Nanobody variants against a putative legume monodehydroascorbate reductase

The chemical problem at this site is to cover exposed aromatic and aliphatic side chains while accommodating the polar and charged groups beside them. The target, a putative monodehydroascorbate reductase (NADH) from Fabaceae, presents a loop bearing phenylalanine and tryptophan, a partly hydrophobic helix and a cluster of carboxylates. All structures and outcomes here are computed, so the verdicts reflect predicted interfaces and no measured affinity.

Target sequence: MEGQEYLKKSKVIKIDSKKSWEHYISYATNQSYPVVVHFSAFWCVPSIQMNPFFQELASNYQDVLFLTLDVDEVKEIASKMEIKAIPTFLFLNGGTLVDKIVGANPDEIRKRVDHFIQSTPS

Starting nanobody (VHH): EVQLVESGGGLVQPGRSLTLSCAASGFTFIGLLVGWYRQAPGKQRELVAAIQDSRAKYADSVKGRFTISRDNAKNSIYLQMNSLRPEDTALYYCAALDKRTNDVYWGQGTQVTVSS

The predicted pose of the binder on its target:
């Protein structure tokens, strides 16, 4: 099955600069492309332990752009998006915030990704 | 066998200082997230200070009073705690996280009590 090899190549994109963030968000905004963003930090054990789960999501939902960032590396972005706790997951459609989940809650995140995809025509 | 052993906790008066030590055996801290976390009665475990590579992070409540340091040759980390306050009273844990394996190692904790 061609899809299994393709899924192994799907991955979470790490945002390590303001320029990179602006690039991907601008691209997604112009294309009305679904985005899920994981706000993390290197010192936050629950956030780090969510990484394998988030990579699993990226493999399973290839029509969604999965981004991760460290709030201390890109402080301006975390402040602009009003991130007060980590982990936090933002759901963007066409650059517009449509949902926000605070905390390490894999079941809730997966449920909302499923709803997000079914509600967004591709 | 992996072990983390904390030491240096105790009962101290407000305004005093303590140094916590954590020694690792069975693995090296190189490349790992390592640091100090604390849990006060009725609260969730929270970050105090952590290091990975050249990056360090402190909780806002301890900035300017606490300093984390690492001695790779002794495979140890330290927490210098100055100007201690009653709200610093907690069980202090040393921790190491290997992001590649998602393994987390916790020490048993050392109690710090700040009371007049």
């Amino acid at each position: 099955m061609e899809g299994q090899e393709y899924l192994k190549k799907s991955k979470v994109i790490k945002i390590d600069s303001k320029k990179s963030w602006e690039h991907y968000i601008s691209y997604a905004t112009n294309q009305s492309y679904p985005v899920v963003v994981h706000f993390s930090a290197f010192w936050c054990v629950p956030s780090i332990q969510m990484n394998p789960f988030f990579q699993e999501l990226a493999s399973n939902y290839q029509d969604v752009l999965f981004l991760t960032l460290d709030v201390d590396e890109v402080k301006e972005i975390a402040s602009k998006m009003e991130i007060k706790a980590i982990p936090t997951f933002l759901f963007l459609n066409g650059g517009t915030l449509v949902d926000k989940i605070v905390g390490a809650n894999p079941d809730e995140i997966r449920k909302r990704v499923d709803h997000f995809i079914q509600s967004t025509p591709s | 066998e992996v072990q983390l052993v904390e030491s240096g906790g105790g009962l101290v008066q407000p305004g005093r200082s303590l140094t916590l030590s954590c020694a690792a055996s069975g693995f090296t801290f190189i490349g790992l997230l390592v640091g100090w976390y604390r849990q006060a009665p009725g609260k969730q475990r929270e970050l105090v200070a952590a290091i990975q590579d050249s990056r360090a992070k402190y909780a806002d409540s301890v900035k300017g009073r606490f300093t984390i340091s690492r001695d790779n040759a002794k495979n140890s980390i330290y927490l210098q705690m100055n100007s201690l306050r009653p709200e610093d009273t907690a069980l202090y844990y040393c921790a190491a996280l290997d992001k590649r394996t998602n393994d987390v190692y916790w020490g048993q904790g050392t109690q710090v009590t700040v009371s007049s």

Numbering runs sequentially along each chain and follows no antibody scheme. At the start, binder Leu33, Leu47, Gln52, Arg55 and Lys57 gather around target Phe42 and Trp43, and binder Tyr37 hydrogen-bonds to the Trp43 backbone. Arg55 forms salt bridges with target Asp70 and Glu73, as Lys57 does with target Asp72. In CDR3, Leu97 and Lys99 rest against target Ile48, and Asn102 against target Gln49. Every change is made in the binder and compared with the working design, meaning the best so far.

Design 1. The CDR2 pair p.Gln52Phe/p.Arg55His comes out about level with the start in the prediction. Phe52 lies against target Phe42 as glutamine did, while His55 gives up arginine's contact with that ring and its salt bridges to target Asp70 and Glu73. The binder shifts, bringing its Tyr37, Lys99 and Trp106 against target Pro46, Phe42 and Gln49, respectively. These contacts may offset the lost ones. The start remains the working design.

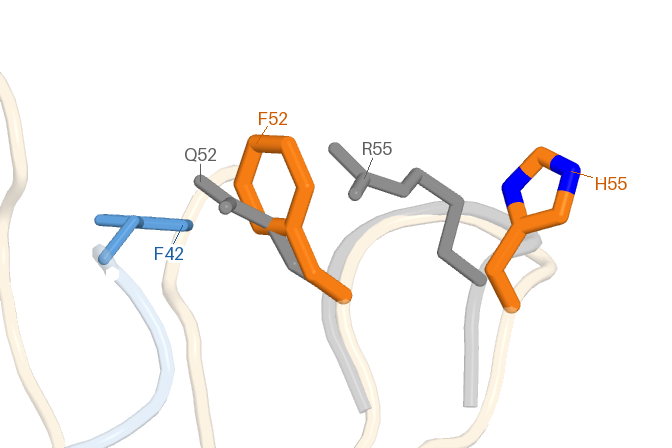
Changes p.Gln52Phe/p.Arg55His beside target Phe42, with the old binder laid onto the new pose, old side chains in gray, new ones in orange and target residues in blue. Each close-up shows one of several predicted models, with close polar atoms joined by dashes; a bond that most other predictions lack is treated as absent in the text.

Design 2. In CDR3, p.Asn102Leu/p.Val104Tyr is predicted to bind worse. Beforehand, Asn102 meets target Gln49, and Val104 grazes target Val45 and Gln49. The variant cannot be placed reliably, so its contacts are unknown. A tyrosine ring may be too bulky beside the helix, but this design cannot separate the two changes, and neither is kept.

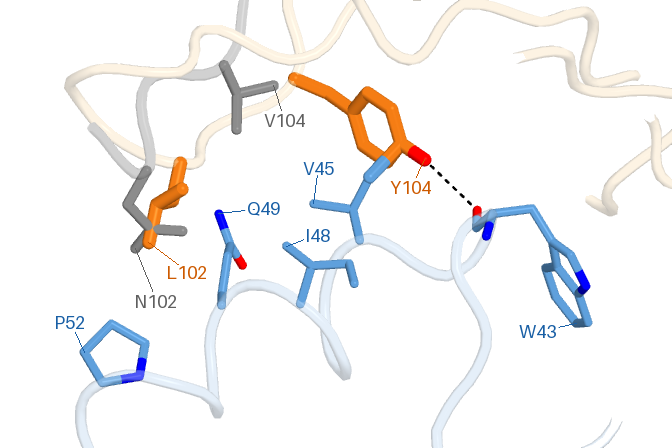
Changes p.Asn102Leu/p.Val104Tyr with target Trp43, Val45, Ile48, Gln49 and Pro52.

Design 3. Combining p.Lys57Glu/p.Lys99Gln, in CDR2 and CDR3, gives a predicted loss. In the working design, Lys57 lies along target Phe42 and Trp43 and pairs with target Asp72, while Lys99 touches target Ile48. No dependable pose emerges for the variant. Glutamate would plausibly turn attraction to Asp72 into repulsion, though Gln99 may contribute too. Both lysines stay.

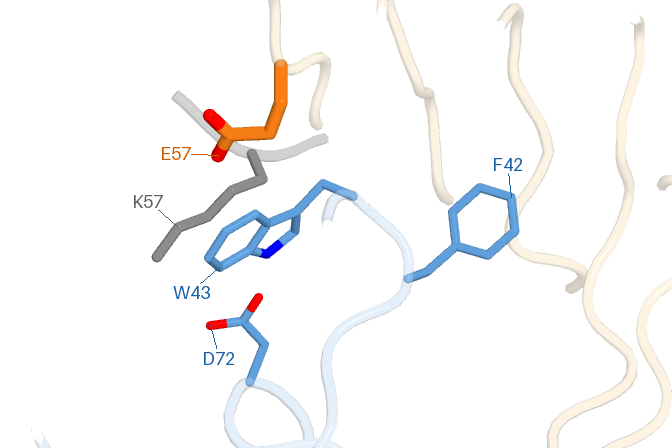
Change p.Lys57Glu with target Phe42, Trp43 and Asp72.

Design 4. On its own, p.Gln52Lys is expected to reduce affinity. The neutral glutamine sits against target Phe42, and the lysine variant has no trustworthy placement. One possible cost is a positive charge partly shielded from water, in a loop that already carries binder Arg55 and Lys57. Gln52 is retained.

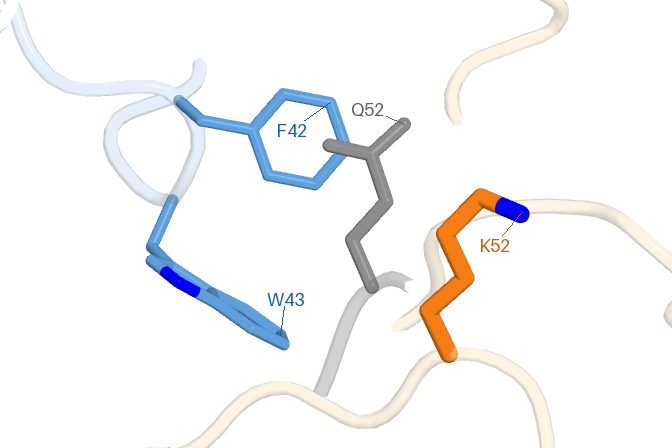
Change p.Gln52Lys beside target Phe42 and Trp43.

Design 5. Taken alone, p.Asn102Leu leaves predicted binding about the same. Asparagine's contact with target Gln49 gives way to leucine's with target Ile48 and Pro52, a reasonable hydrophobic match that brings no net benefit. This points to Tyr104, alone or in combination, as the likelier problem in design 2. The working design stands.

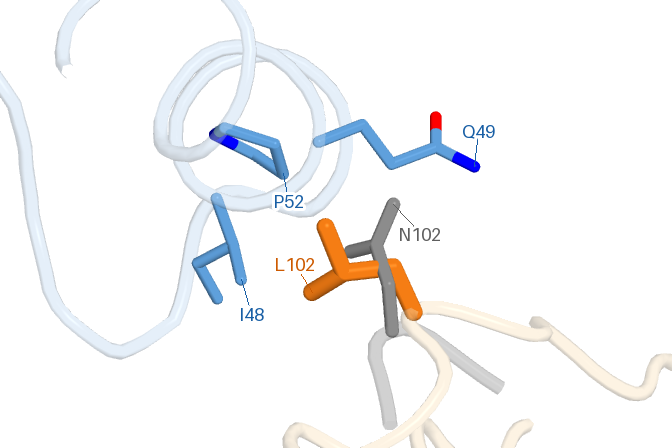
Change p.Asn102Leu with target Ile48, Gln49 and Pro52.

Design 6. With p.Val104Leu, the prediction is essentially unchanged. Leucine, like valine, only brushes target Val45 and Gln49. Elsewhere, the hydrogen bond from binder Tyr37 to the target Trp43 backbone disappears without an evident net penalty. A somewhat larger aliphatic residue seems tolerated here, but it is not carried forward.

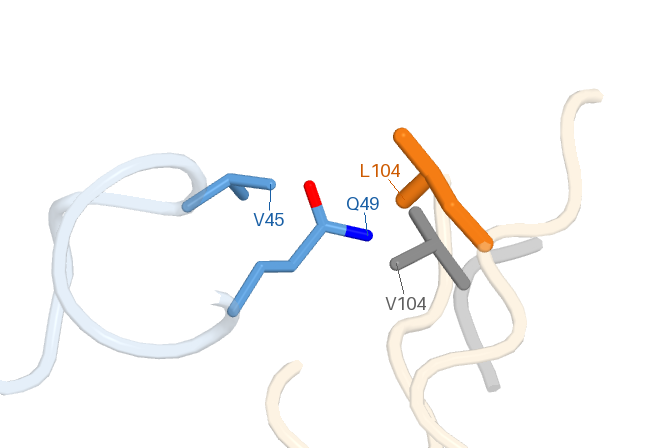
Change p.Val104Leu beside target Val45 and Gln49.

Design 7. The pair p.Arg55Asp/p.Asp103Thr comes out behind in the prediction. Arg55 had touched target Phe42 and paired with target Asp70 and Glu73, whereas Asp103 in CDR3 had no stable partner. The new binding geometry is uncertain. Repulsion between Asp55 and the acidic cluster is a reasonable inference, although that change is not isolated. Both changes are dropped.

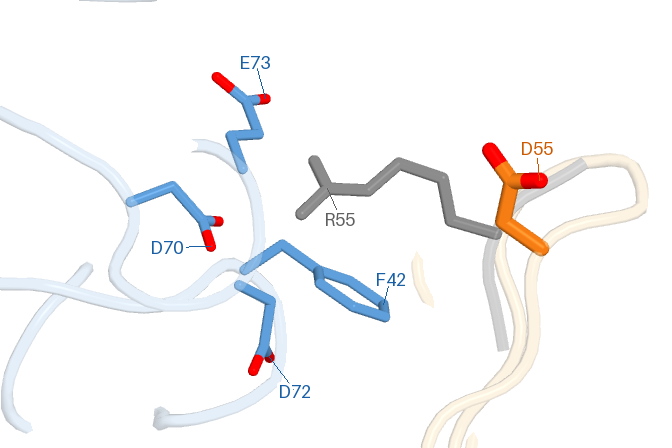
Change p.Arg55Asp, with the variant laid onto the earlier design's pose, near target Phe42, Asp70, Asp72 and Glu73.

Design 8. In CDR1, p.Leu33Ser gives a large predicted gain. Leucine had pressed against target Phe42 and Trp43; serine still touches Phe42 and also hydrogen-bonds to its backbone. Binder Ala50 now reaches target Trp43, and binder Leu97 reaches target Val45. The small hydroxyl side chain probably lets the aromatic loop settle closer while satisfying a backbone polar group. One possible drawback appears, as binder Lys99 approaches the like charge of target Lys14. This becomes the working design.

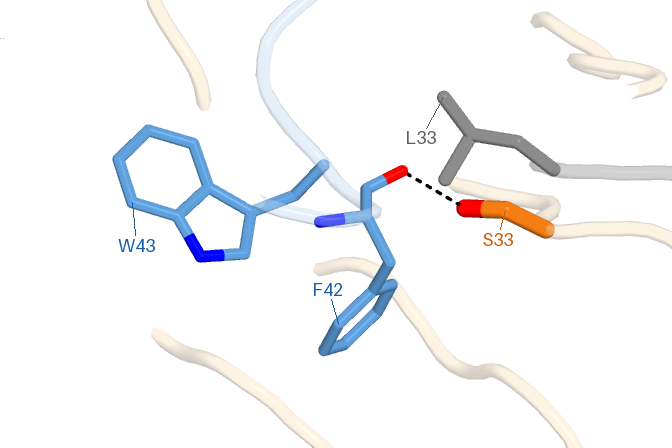
Change p.Leu33Ser beside target Phe42 and Trp43.

Design 9. The combination p.Ser33Leu/p.Arg55Asn is predicted to bind far worse. It removes the hydroxyl that bonds to the target Phe42 backbone, along with an arginine that now rests against target Glu73. No reliable complex is obtained. Reversing the previous change could account for much of the loss, leaving the effect of Asn55 unresolved. Ser33 and Arg55 stay.

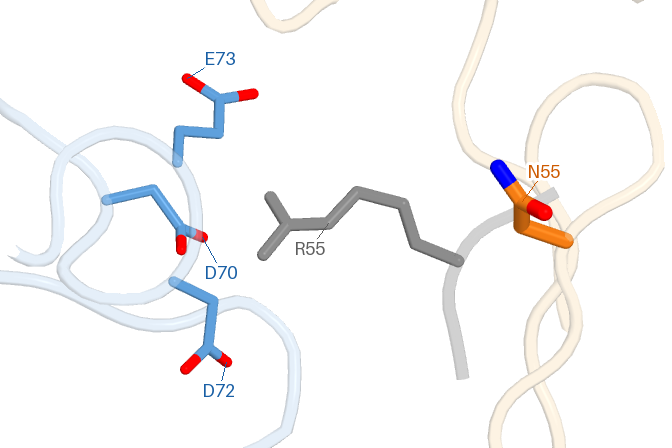
Change p.Arg55Asn with target Asp70, Asp72 and Glu73.

Design 10. The CDR2 change p.Ile51Thr makes no appreciable difference to the prediction. Either side chain has only marginal contact with target Phe42, which may be why a smaller, more polar residue matters so little. The working design keeps Ile51.

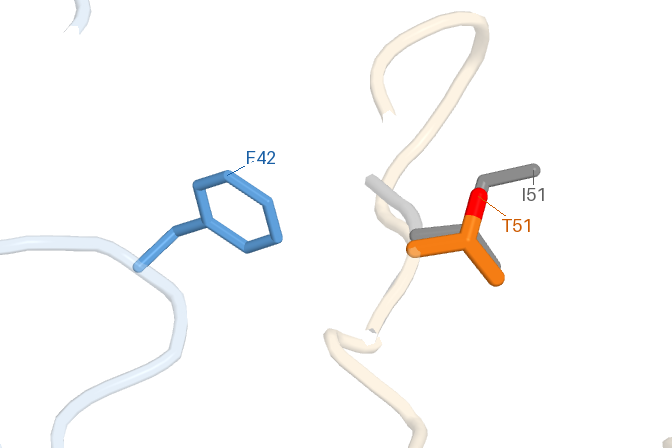
Change p.Ile51Thr near target Phe42.

Design 11. A large predicted loss follows p.Gln52Ile/p.Arg55Lys. In the working design, Gln52 contacts target Phe42 and Arg55 contacts target Glu73, but the variant's pose is too uncertain to compare. Lysine preserves the charge, while isoleucine removes an amide and branches close to the backbone, which might fit poorly against the ring. The pair is set aside.

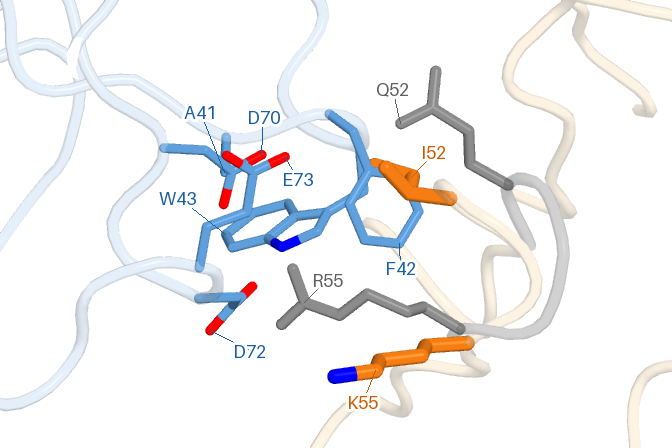
Changes p.Gln52Ile/p.Arg55Lys, with the variant laid onto the earlier design's pose, near target Phe42, Trp43, Asp70, Asp72 and Glu73.

Design 12. By itself, p.Arg55Lys is predicted to bind about as well as the working design. Arginine's contact with target Glu73 is lost, and lysine merely skims target Phe42. Since this is tolerated, the loss in design 11 probably stems from Ile52 or from its combination with Lys55. Arg55 is retained.

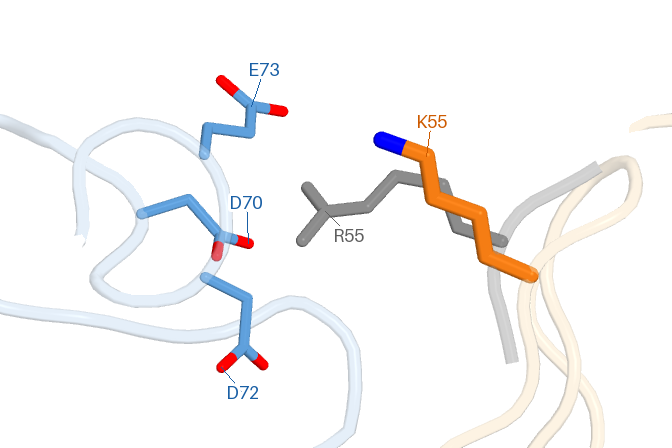
Change p.Arg55Lys with target Asp70, Asp72 and Glu73.

Design 13. Together, p.Ala56Ile/p.Arg100Asp are expected to enhance affinity. Direct contacts do not explain this: position 56 in CDR2 stays at the fringe of target Phe42, and position 100 in CDR3 has no lasting target contact before or after. However, binder Lys99 is no longer close to target Lys14. A less positive CDR3 may ease repulsion, or isoleucine may steady CDR2, but neither change can be credited separately. Both enter the working design.

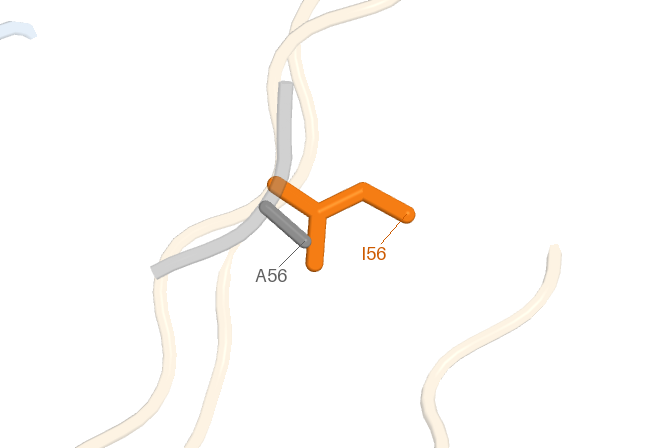
Change p.Ala56Ile, with no target residue close enough to be drawn.

Design 14. The prediction puts p.Val104Thr behind the working design. By this stage Val104 sits against target Val45 and Gln49, whereas threonine makes only glancing contact with Gln49. Binder Leu97 also loses its contact with target Ile48. Because valine and threonine have nearly the same shape, the likely cause is a hydroxyl replacing a methyl on a hydrophobic patch. Val104 stays.

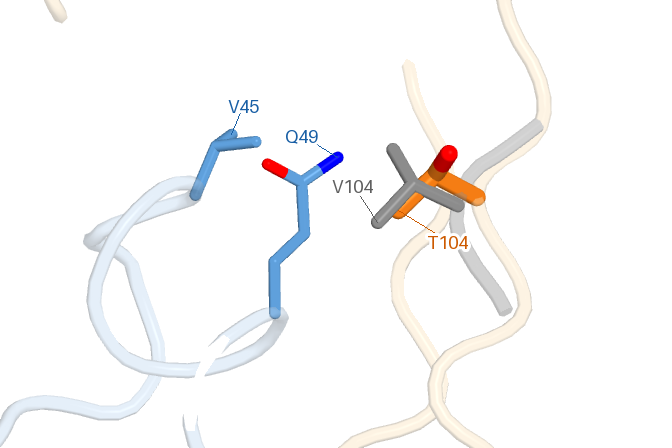
Change p.Val104Thr beside target Val45 and Gln49.

Design 15. In CDR3, p.Asn102Gly comes out far ahead in the prediction. In the working design, Asn102 hydrogen-bonds to target Asn51 and lies against it and Pro52. Glycine only lightly touches target Ile48, Gln49 and Pro52, but binder Lys99 now makes a backbone hydrogen bond to Asn51. Binder Leu97 gains contact with target Trp43, and binder Lys57 with target Asp72. Glycine's small size and backbone freedom may let the loop seat better, something leucine could not offer in the earlier background of design 5. The change is carried forward.

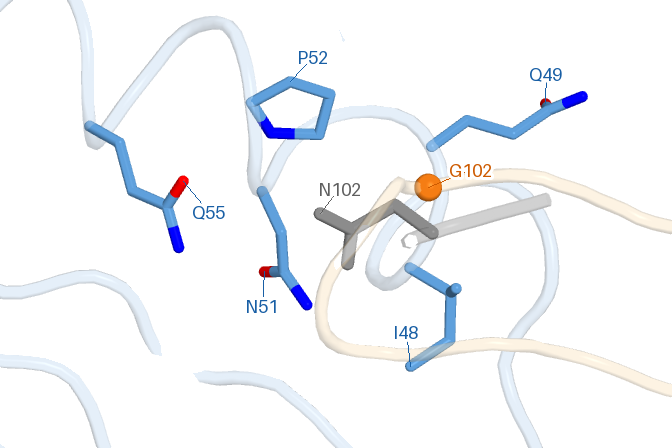
Change p.Asn102Gly with target Ile48, Gln49, Asn51, Pro52 and Gln55.

Design 16. The adjacent CDR2 changes p.Ala50Leu/p.Ile51Lys produce a predicted loss. Ala50 touches target Trp43, and leucine extends to target Phe42 as well, while position 51 remains peripheral to Phe42. Meanwhile, binder Ser33 loses its hydrogen bond and packing with Phe42, and binder Lys57 no longer packs against target Asp72. Leucine's bulk may hold the aromatic loop away, though an effect of Lys51 cannot be excluded. Neither is kept.

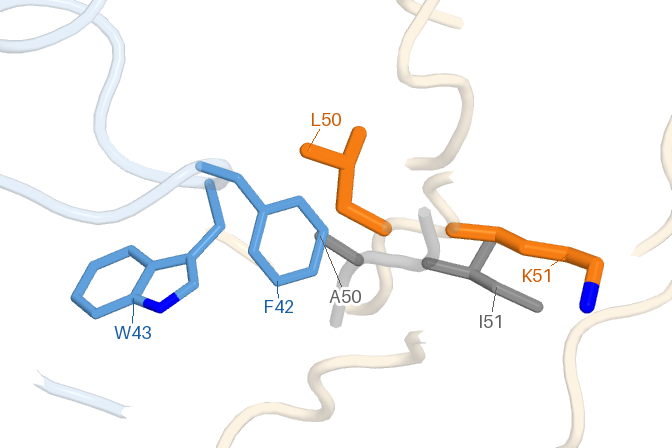
Changes p.Ala50Leu/p.Ile51Lys beside target Phe42 and Trp43.

The best of the series is design 15, which carries p.Leu33Ser/p.Ala56Ile/p.Arg100Asp/p.Asn102Gly. It is predicted to bind far better than the start, and its interface is modelled with confidence.

Final sequence: EVQLVESGGGLVQPGRSLTLSCAASGFTFIGLSVGWYRQAPGKQRELVAAIQDSRIKYADSVKGRFTISRDNAKNSIYLQMNSLRPEDTALYYCAALDKDTGDVYWGQGTQVTVSS

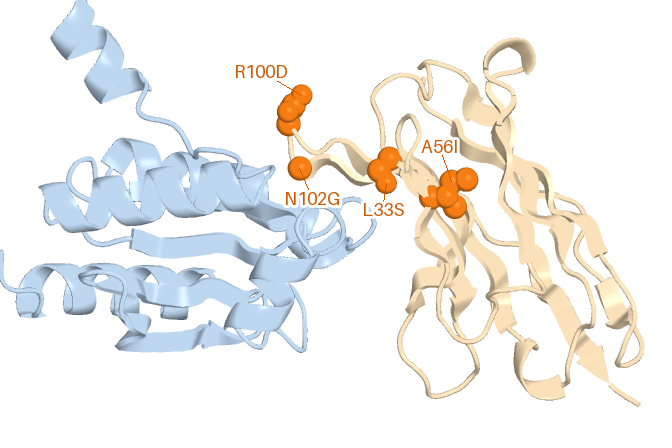
The whole final complex, with the target in pale blue, the binder in pale orange and side chains that differ from the start as orange spheres.

Around target Phe42 and Trp43, the predictions favor a binder that leaves room for the rings and hydrogen-bonds to their backbone. Binder Ser33 and Tyr37 supply those bonds, while Leu47, Ala50, Gln52, Lys57 and Leu97 surround the side chains. Serine is strongly preferred to leucine at 33, and a small residue looks safer at 50. At 52, glutamine serves well, and phenylalanine is tolerated alongside His55; lysine and probably isoleucine are best avoided.

Along the target helix, the predictions favor nonpolar cover for Val45 and Ile48, provided by binder Leu97, Val104 and Trp106. Position 104 suits an aliphatic side chain, with threonine and probably tyrosine disfavored. Glycine is preferred at 102, where it accompanies a backbone hydrogen bond between binder Lys99 and target Asn51.

Facing target Asp70, Asp72 and Glu73, the favored design keeps Arg55 and Lys57. Position 55 also accepts lysine, but designs with an acid at either position fall behind in the prediction, each alongside a second change. Positive charge appears useful only locally, since target Lys14 is nearby and lies close to binder Arg55 even in the final model. Overall, the predictions favor a close fit with satisfied backbone groups over extra side-chain bulk.